Mutating an antibody Fv against a Parabacteroides protein

The target was a phage integrase SAM-like domain-containing protein from Parabacteroides, possibly a single domain of it.

Target sequence: MDEKDLVEGIREYISLLQKEGRYSSAKSYQDAMNSFIRYSGTDRIPYTYINKDTLRRYEAYLLEKGCMRNTVSTYIRRLRCIY

Starting Fv: VH: EVQLVQSGAEVKKPGASVKVSCKASGYTFTNYFMYWVRQAPGQGLEWIGEISSYDGETNFNEKFKSRATLTVDTSTSTAYLELSSLRSEDTAVYYCARFDSEGYWGQGTLVTVSS VL: DIQMTQSPSSLSASVGDRVTITCKASQNIDFFVAWFQQKPGKAPKGLIYSASSLASGVPSRFSGSGSGTDFTLTISSLQPEDFATYYCQQTGFGTITFGQGTKVEIK

Here is the predicted structure of the unmutated complex.
Amino acid sequence: MDEKDLVEGIREYISLLQKEGRYSSAKSYQDAMNSFIRYSGTDRIPYTYINKDTLRRYEAYLLEKGCMRNTVSTYIRRLRCIY
Amino acid sequence: EVQLVQSGAEVKKPGASVKVSCKASGYTFTNYFMYWVRQAPGQGLEWIGEISSYDGETNFNEKFKSRATLTVDTSTSTAYLELSSLRSEDTAVYYCARFDSEGYWGQGTLVTVSS
Amino acid sequence: DIQMTQSPSSLSASVGDRVTITCKASQNIDFFVAWFQQKPGKAPKGLIYSASSLASGVPSRFSGSGSGTDFTLTISSLQPEDFATYYCQQTGFGTITFGQGTKVEIK
């Protein structure tokens, strides 16, 4: 079975951005990925488990931890761009 | 091939500190979190914390937060756990691990705390 | 704090039997469950992540199911090498908790 998932998708996109010299964008995706991995406690999230409800709970978690709204918005946008 | 190779067994007295190393190979070290888990003799698994090899940010089990320090050295692809103010109940095998589809774990480091 | 309760704590089964181990979370944890196998004297080995995704190199007789609070690890046809202790793990929500383990003994 193909084992592609959200984190692998983000890593592939980060590699593409770095190859294109777009290091600031790559860092933005890296930060979003790391935040989601820290929340998830795992590097392996099948795409089929990511949906509006899952992302809403993640957003609520970030806000409760005191993350600034602009940062939360950026993280959610980066994840949605991959999925 | 991904490998996580840990430092050797340690014997410590109560009140001392221990630093366990975990040398990673076979993957891009800075792309993954390193998790630390311990297992007391005959007991289950207990999460200590994790660290991002990318930026050094950590997250801890509150039980260990005041005594545990996690660090990484990206030049040697090595993660470290330091646990201070050791007590006999800290006697355990300490593991580093990646929590992904491969499920890689180090071989474990026995830390024995005795008078 | 999230609690993970495994059952049974031990079981004996014959080669070829279907073995089911359950894990119950004290609150909804979505799909944030992993399963690990540990043989005596060895480091744990990942089996299942995200409730149902099989880890690389793990035999297809292992499967995971469930969501929310009730999760199951199934071994469809027990083999002699499956003698081990199995742990569920809650991930997600910024914390990690393990179940107490289930020891599987082969008759």

The site centred on the helical stretch from Gln30 to Ser40 and the loop from Gly41 to Pro46, with Arg11, Tyr49, Arg57 and Tyr61 nearby. Binder residues carry H: or L: for the heavy or light chain, target residues have no prefix, and numbering is sequential along each chain. All structures and binding changes were predicted by a computational model, not measured.

The first mutant, H:Tyr35Leu with L:Gly92His, ranked lower than the start. H:Tyr35 had rested against Gly41, and L:Gly92 had grazed Tyr39 and Ser40. The mutant could not be placed reliably on the target, and neither mutation could be singled out.

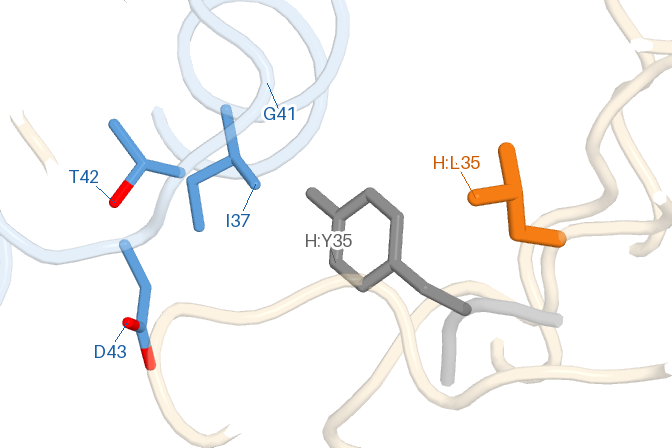
H:Tyr35Leu near Ile37 and Gly41, with the old side chain gray, the new one orange and target residues blue. These views use one predicted model apiece and draw its polar contacts as dashes; the discussion ignores those that don't recur across predictions.

L:Asp30Asn, L:Phe31Trp and L:Gly94Asn together had a strongly negative predicted effect. The original residues had supplied a salt bridge to Arg57, packing against Tyr49 and Thr54, and a backbone hydrogen bond to Tyr39. No dependable pose emerged, though losing the charge facing Arg57 was one plausible cost.

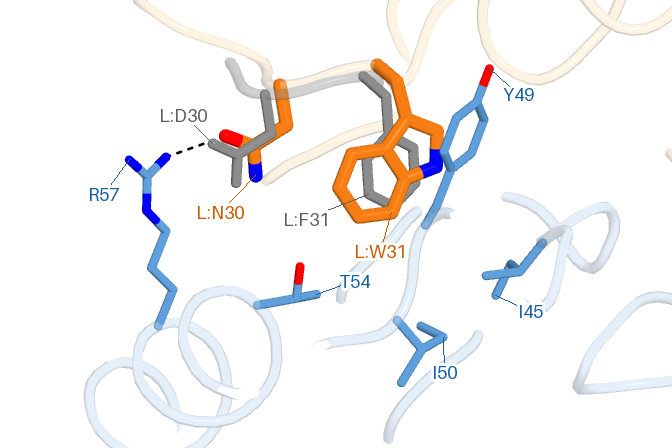
L:Phe31Trp and L:Asp30Asn near Tyr49, Thr54 and Arg57.

L:Ser50Asn left the ranking about level and was not kept. Asparagine preserved the hydrogen bond to the Arg44 backbone but gave up packing against Pro46 and Tyr49, while H:Asn31 gained contact with Arg11.

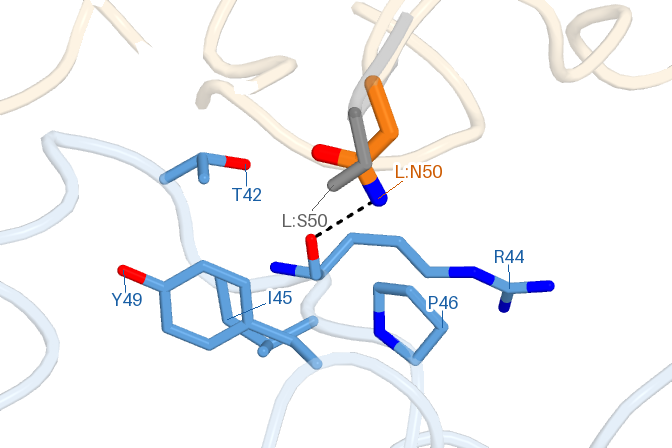
L:Ser50Asn near Arg44, Pro46 and Tyr49.

A mutant carrying H:Phe33Tyr, L:Asp30Trp and L:Tyr49Trp ranked far worse. H:Phe33 had lain across Asn34, Ile37 and Arg38, whereas the framework residue L:Tyr49 had no consistent contact. Tryptophan could not replace the salt bridge from L:Asp30 to Arg57, but without a trustworthy structure the cause stayed open.

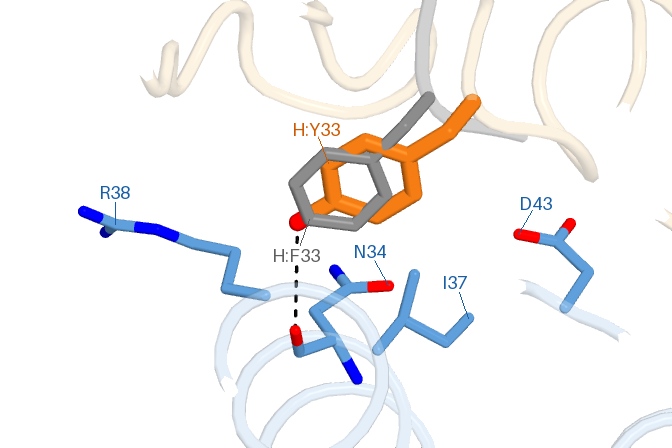
H:Phe33Tyr near Asn34, Ile37 and Arg38.

H:Asp100Ser, in CDR-H3, outperformed the start in silico and became the best design so far. The aspartate had brushed Asp43 and Arg44; serine brushed only Asp43, and H:Phe99 lost its backbone hydrogen bond to Thr42. With no contact gained, the benefit may have come from removing a negative charge near Asp43.

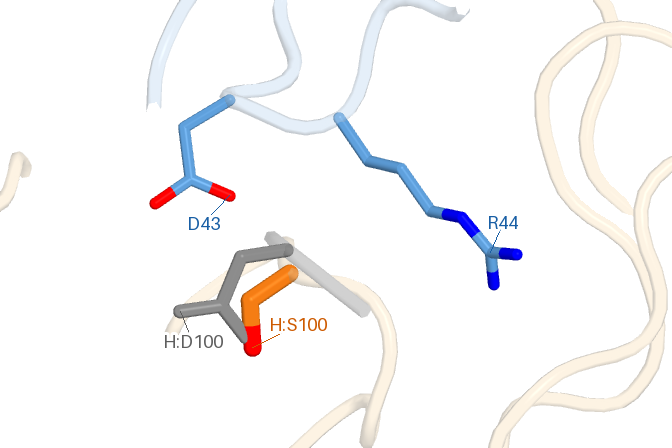
H:Asp100Ser near Asp43 and Arg44.

On that new background, H:Ser52Asn ranked lower. This CDR-H2 position went from skimming Asn34 to skimming both Asn34 and Arg38, and H:Glu57 gained a backbone hydrogen bond to Arg38. These contacts did not explain the decline.

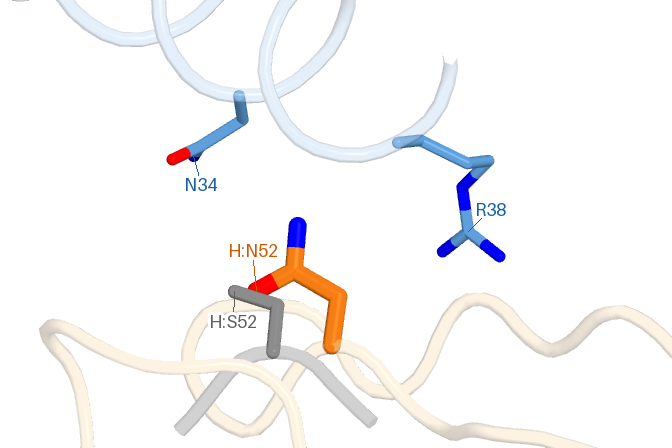
H:Ser52Asn near Asn34 and Arg38.

Pairing H:Ser52Asn with H:Phe99Lys also underperformed in silico. H:Asn52 again made only faint contact, and H:Lys99 traded a backbone hydrogen bond with Asp43 for packing against Gly41. The H:Ser101 backbone bonded to Asp43 instead, but H:Glu102 came close to that same acid, and L:Gly94 lost its bond to Tyr39. Charge repulsion and a looser light chain may both have contributed.

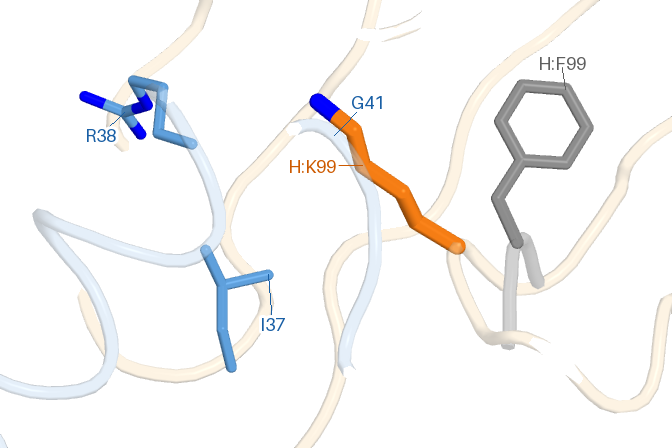
H:Phe99Lys near Ile37, Arg38 and Gly41, with the old binder overlaid on the new pose.

The predicted effect of H:Glu57Asp with H:Ser101Ala was roughly neutral, and the pair was set aside. Where the glutamate had hardly reached Arg38, H:Asp57 made a salt bridge and a backbone hydrogen bond, and H:Glu50 also paired with that arginine. H:Ala101 kept the packing against Arg44, while L:Ser50 lost its packing against Pro46.

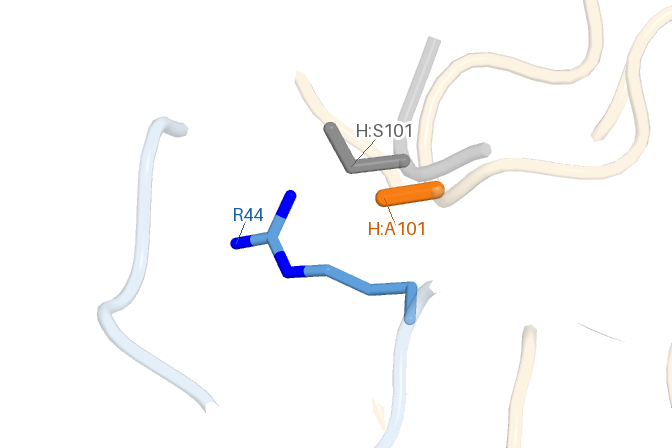
H:Ser101Ala beside Arg44.

H:Glu57Asp alone ranked about the same as the best design so far and was not retained. It reproduced the new bonds to Arg38, showing that extra salt bridges need not improve predicted binding, perhaps because charged groups must shed water to pair.

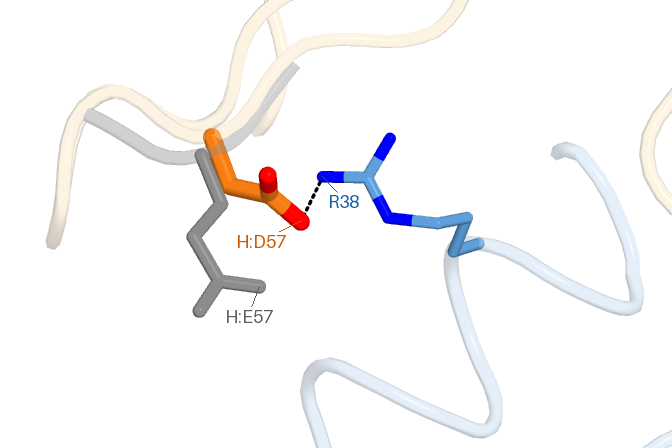
H:Glu57Asp beside Arg38.

With L:Asp30Arg, L:Phe31Tyr and L:Ser53Arg, the design ranked far lower, and its position on the target was uncertain. L:Asp30 had paired with Arg57, L:Phe31 had leaned on Tyr49, and L:Ser53 had sat near Arg44. Placing arginines opposite arginines probably caused repulsion, although no mutation was tested separately.

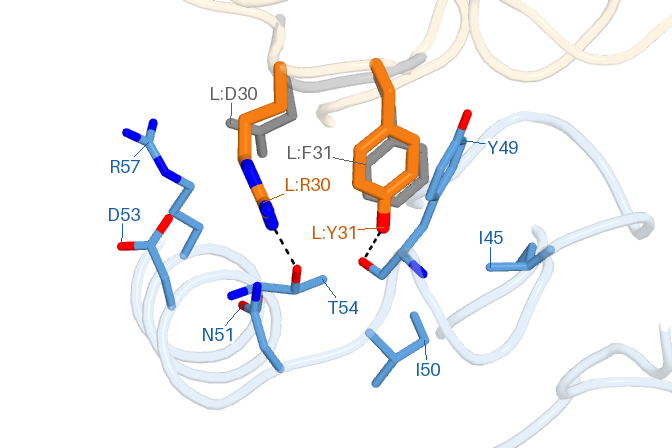
L:Asp30Arg and L:Phe31Tyr near Tyr49, Thr54 and Arg57.

The single CDR-L3 mutation L:Gly94Arg underperformed by a wide margin in silico. Arginine reached Tyr61, but glycine's backbone hydrogen bond to Tyr39 disappeared, as did the L:Phe93 packing against Tyr39 and the L:Ser50 bond to the Arg44 backbone. A new salt bridge from H:Glu102 to Arg44 did not compensate. Glycine's small size or flexibility seemed to let this loop fit closely against the helix.

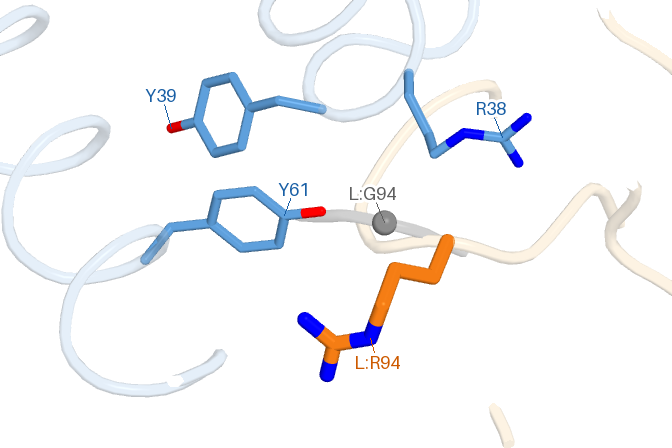
L:Gly94Arg near Arg38, Tyr39 and Tyr61.

Combining H:Phe99Lys with H:Ser101Ala had a positive predicted effect, and both were carried forward. H:Lys99 settled against Gly41, and the backbone hydrogen bond to Asp43 passed to H:Ala101, which still contacted Arg44. H:Tyr32 gained a hydrogen bond to Asp43, and H:Tyr54 bonded to Lys27 and Asp31, although L:Ser50 lost its hold on the target loop. Each mutation had appeared earlier with another partner and brought no gain, suggesting that their value depended on context.

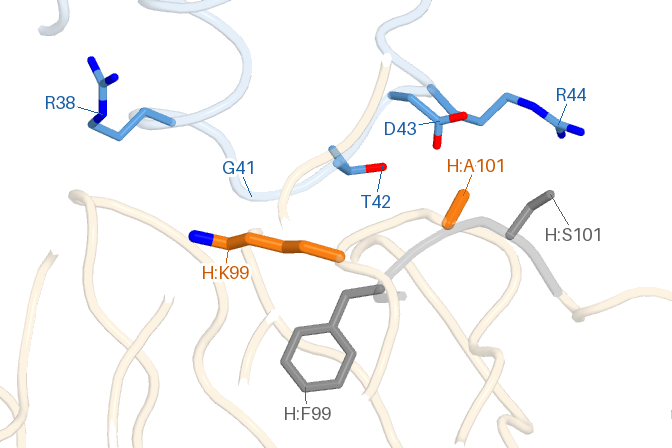
H:Ser101Ala and H:Phe99Lys near Gly41, Asp43 and Arg44, with the old binder overlaid on the new pose.

H:Phe33Asn, H:Glu102Met and L:Ser50Asp together ranked worse than the best design so far. The ring's packing across Asn34, Ile37 and Arg38 shrank to a glancing contact with Arg38, and H:Ser52, H:Tyr54 and H:Asp55 lost interactions with Asn34. H:Met102 found no stable partner, while L:Asp50 gained a hydrogen bond to Thr42. Losing the aromatic cover on the helix was a likely, though unisolated, cause.

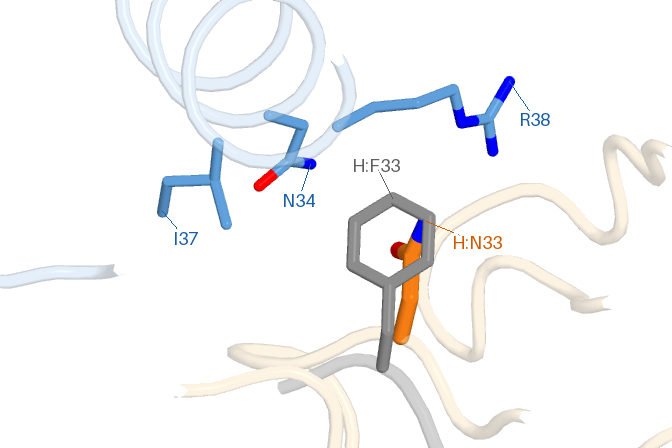
H:Phe33Asn near Asn34, Ile37 and Arg38.

L:Ile29Val made essentially no difference to the ranking and was dropped. Neither side chain at this CDR-L1 position consistently met the target.

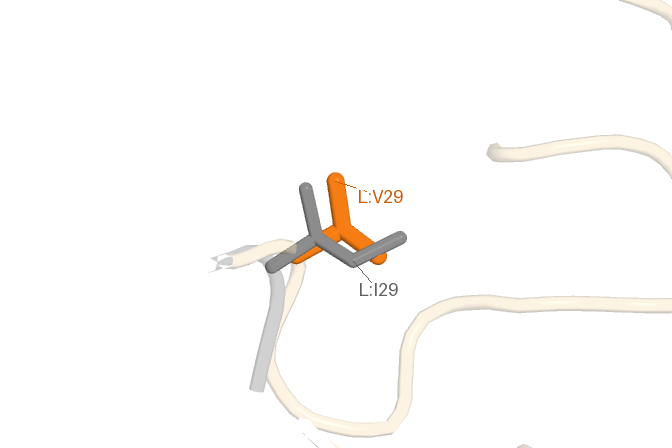
L:Ile29Val, with no target residue close enough to be drawn.

The mutant with H:Ser52Asn, H:Glu57Asp and L:Gly92Met ranked higher and became the best design so far. Methionine packed against Tyr39, which glycine had only grazed. H:Asp57 kept the salt bridge to Arg38 and added a backbone hydrogen bond, while H:Asn52 gave up serine's bond to Asn34. Contacts grew at Arg11, Arg38 and Thr42, and the recently gained hydrogen bonds from H:Tyr32 and H:Tyr54 vanished. Hydrophobic packing by methionine was an appealing explanation, since neither heavy-chain mutation had helped alone, but those tests used an earlier background.

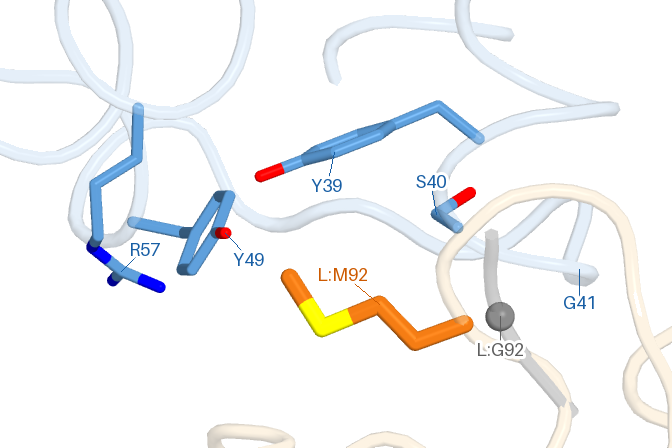
L:Gly92Met near Tyr39, Ser40 and Gly41.

For H:Ala101Ser with L:Asp30Glu, the predicted effect was negative. Serine kept alanine's contacts and added a hydrogen bond to Asp43, and glutamate preserved the interactions with Tyr49 and Arg57. The contacts offered no clear reason for the loss.

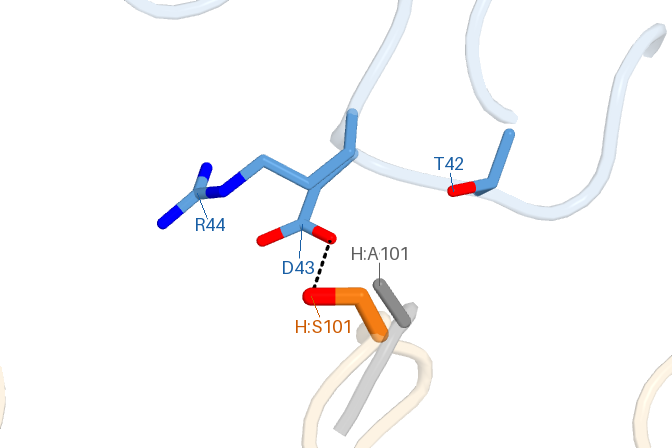
H:Ala101Ser near Thr42, Asp43 and Arg44.

H:Asn31Asp with L:Tyr49Phe ranked about even with the best design so far and was not adopted. Aspartate turned a side-chain hydrogen bond to Arg11 into a salt bridge, while phenylalanine stayed against Arg44 but lost tyrosine's hydrogen bond. The changes may have cancelled, or each may have mattered little.

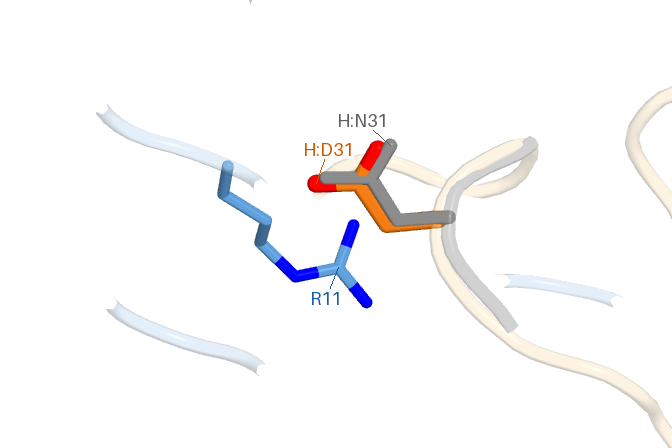
H:Asn31Asp beside Arg11.

The overall best design carried H:Ser52Asn, H:Glu57Asp, H:Phe99Lys, H:Asp100Ser, H:Ser101Ala and L:Gly92Met. It ranked far better than the start, and its interface was predicted with confidence.

Final Fv: VH: EVQLVQSGAEVKKPGASVKVSCKASGYTFTNYFMYWVRQAPGQGLEWIGEINSYDGDTNFNEKFKSRATLTVDTSTSTAYLELSSLRSEDTAVYYCARKSAEGYWGQGTLVTVSS VL: DIQMTQSPSSLSASVGDRVTITCKASQNIDFFVAWFQQKPGKAPKGLIYSASSLASGVPSRFSGSGSGTDFTLTISSLQPEDFATYYCQQTMFGTITFGQGTKVEIK

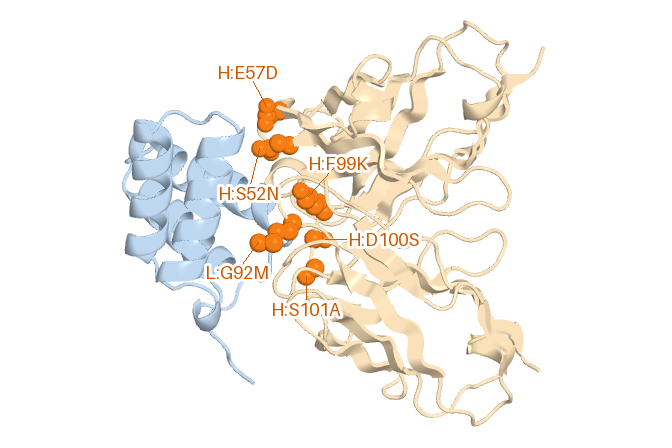
The whole final complex, with the target pale blue, the binder pale orange and side chains that differ from the start as orange spheres.

The predictions favored a binder that covered the helix and followed the backbone into the adjoining loop. On the heavy chain, this meant aromatic H:Phe33 over Asn34, Ile37 and Arg38, acidic H:Glu50 and H:Asp57 around Arg38, and either asparagine or aspartate at H:31 facing Arg11. CDR-H3 did best with neutral H:Ser100 near Asp43, together with H:Lys99 against Gly41 and small H:Ala101 against Asp43 and Arg44. On the light chain, the favored arrangement had the short acid L:Asp30 opposite Arg57, the rings of L:Phe31 and L:Phe32 around target Tyr49, and hydrophobic L:Met92 and L:Phe93 on Tyr39, with L:Thr91 and L:Gly94 bonding to the target backbone.

The clearest thing to avoid was arginine in place of L:Gly94. Mutants that replaced L:Asp30, H:Phe33 or H:Tyr35 also ranked lower, though always alongside other mutations. Added hydrogen bonds and salt bridges were not enough on their own to signal better predicted binding.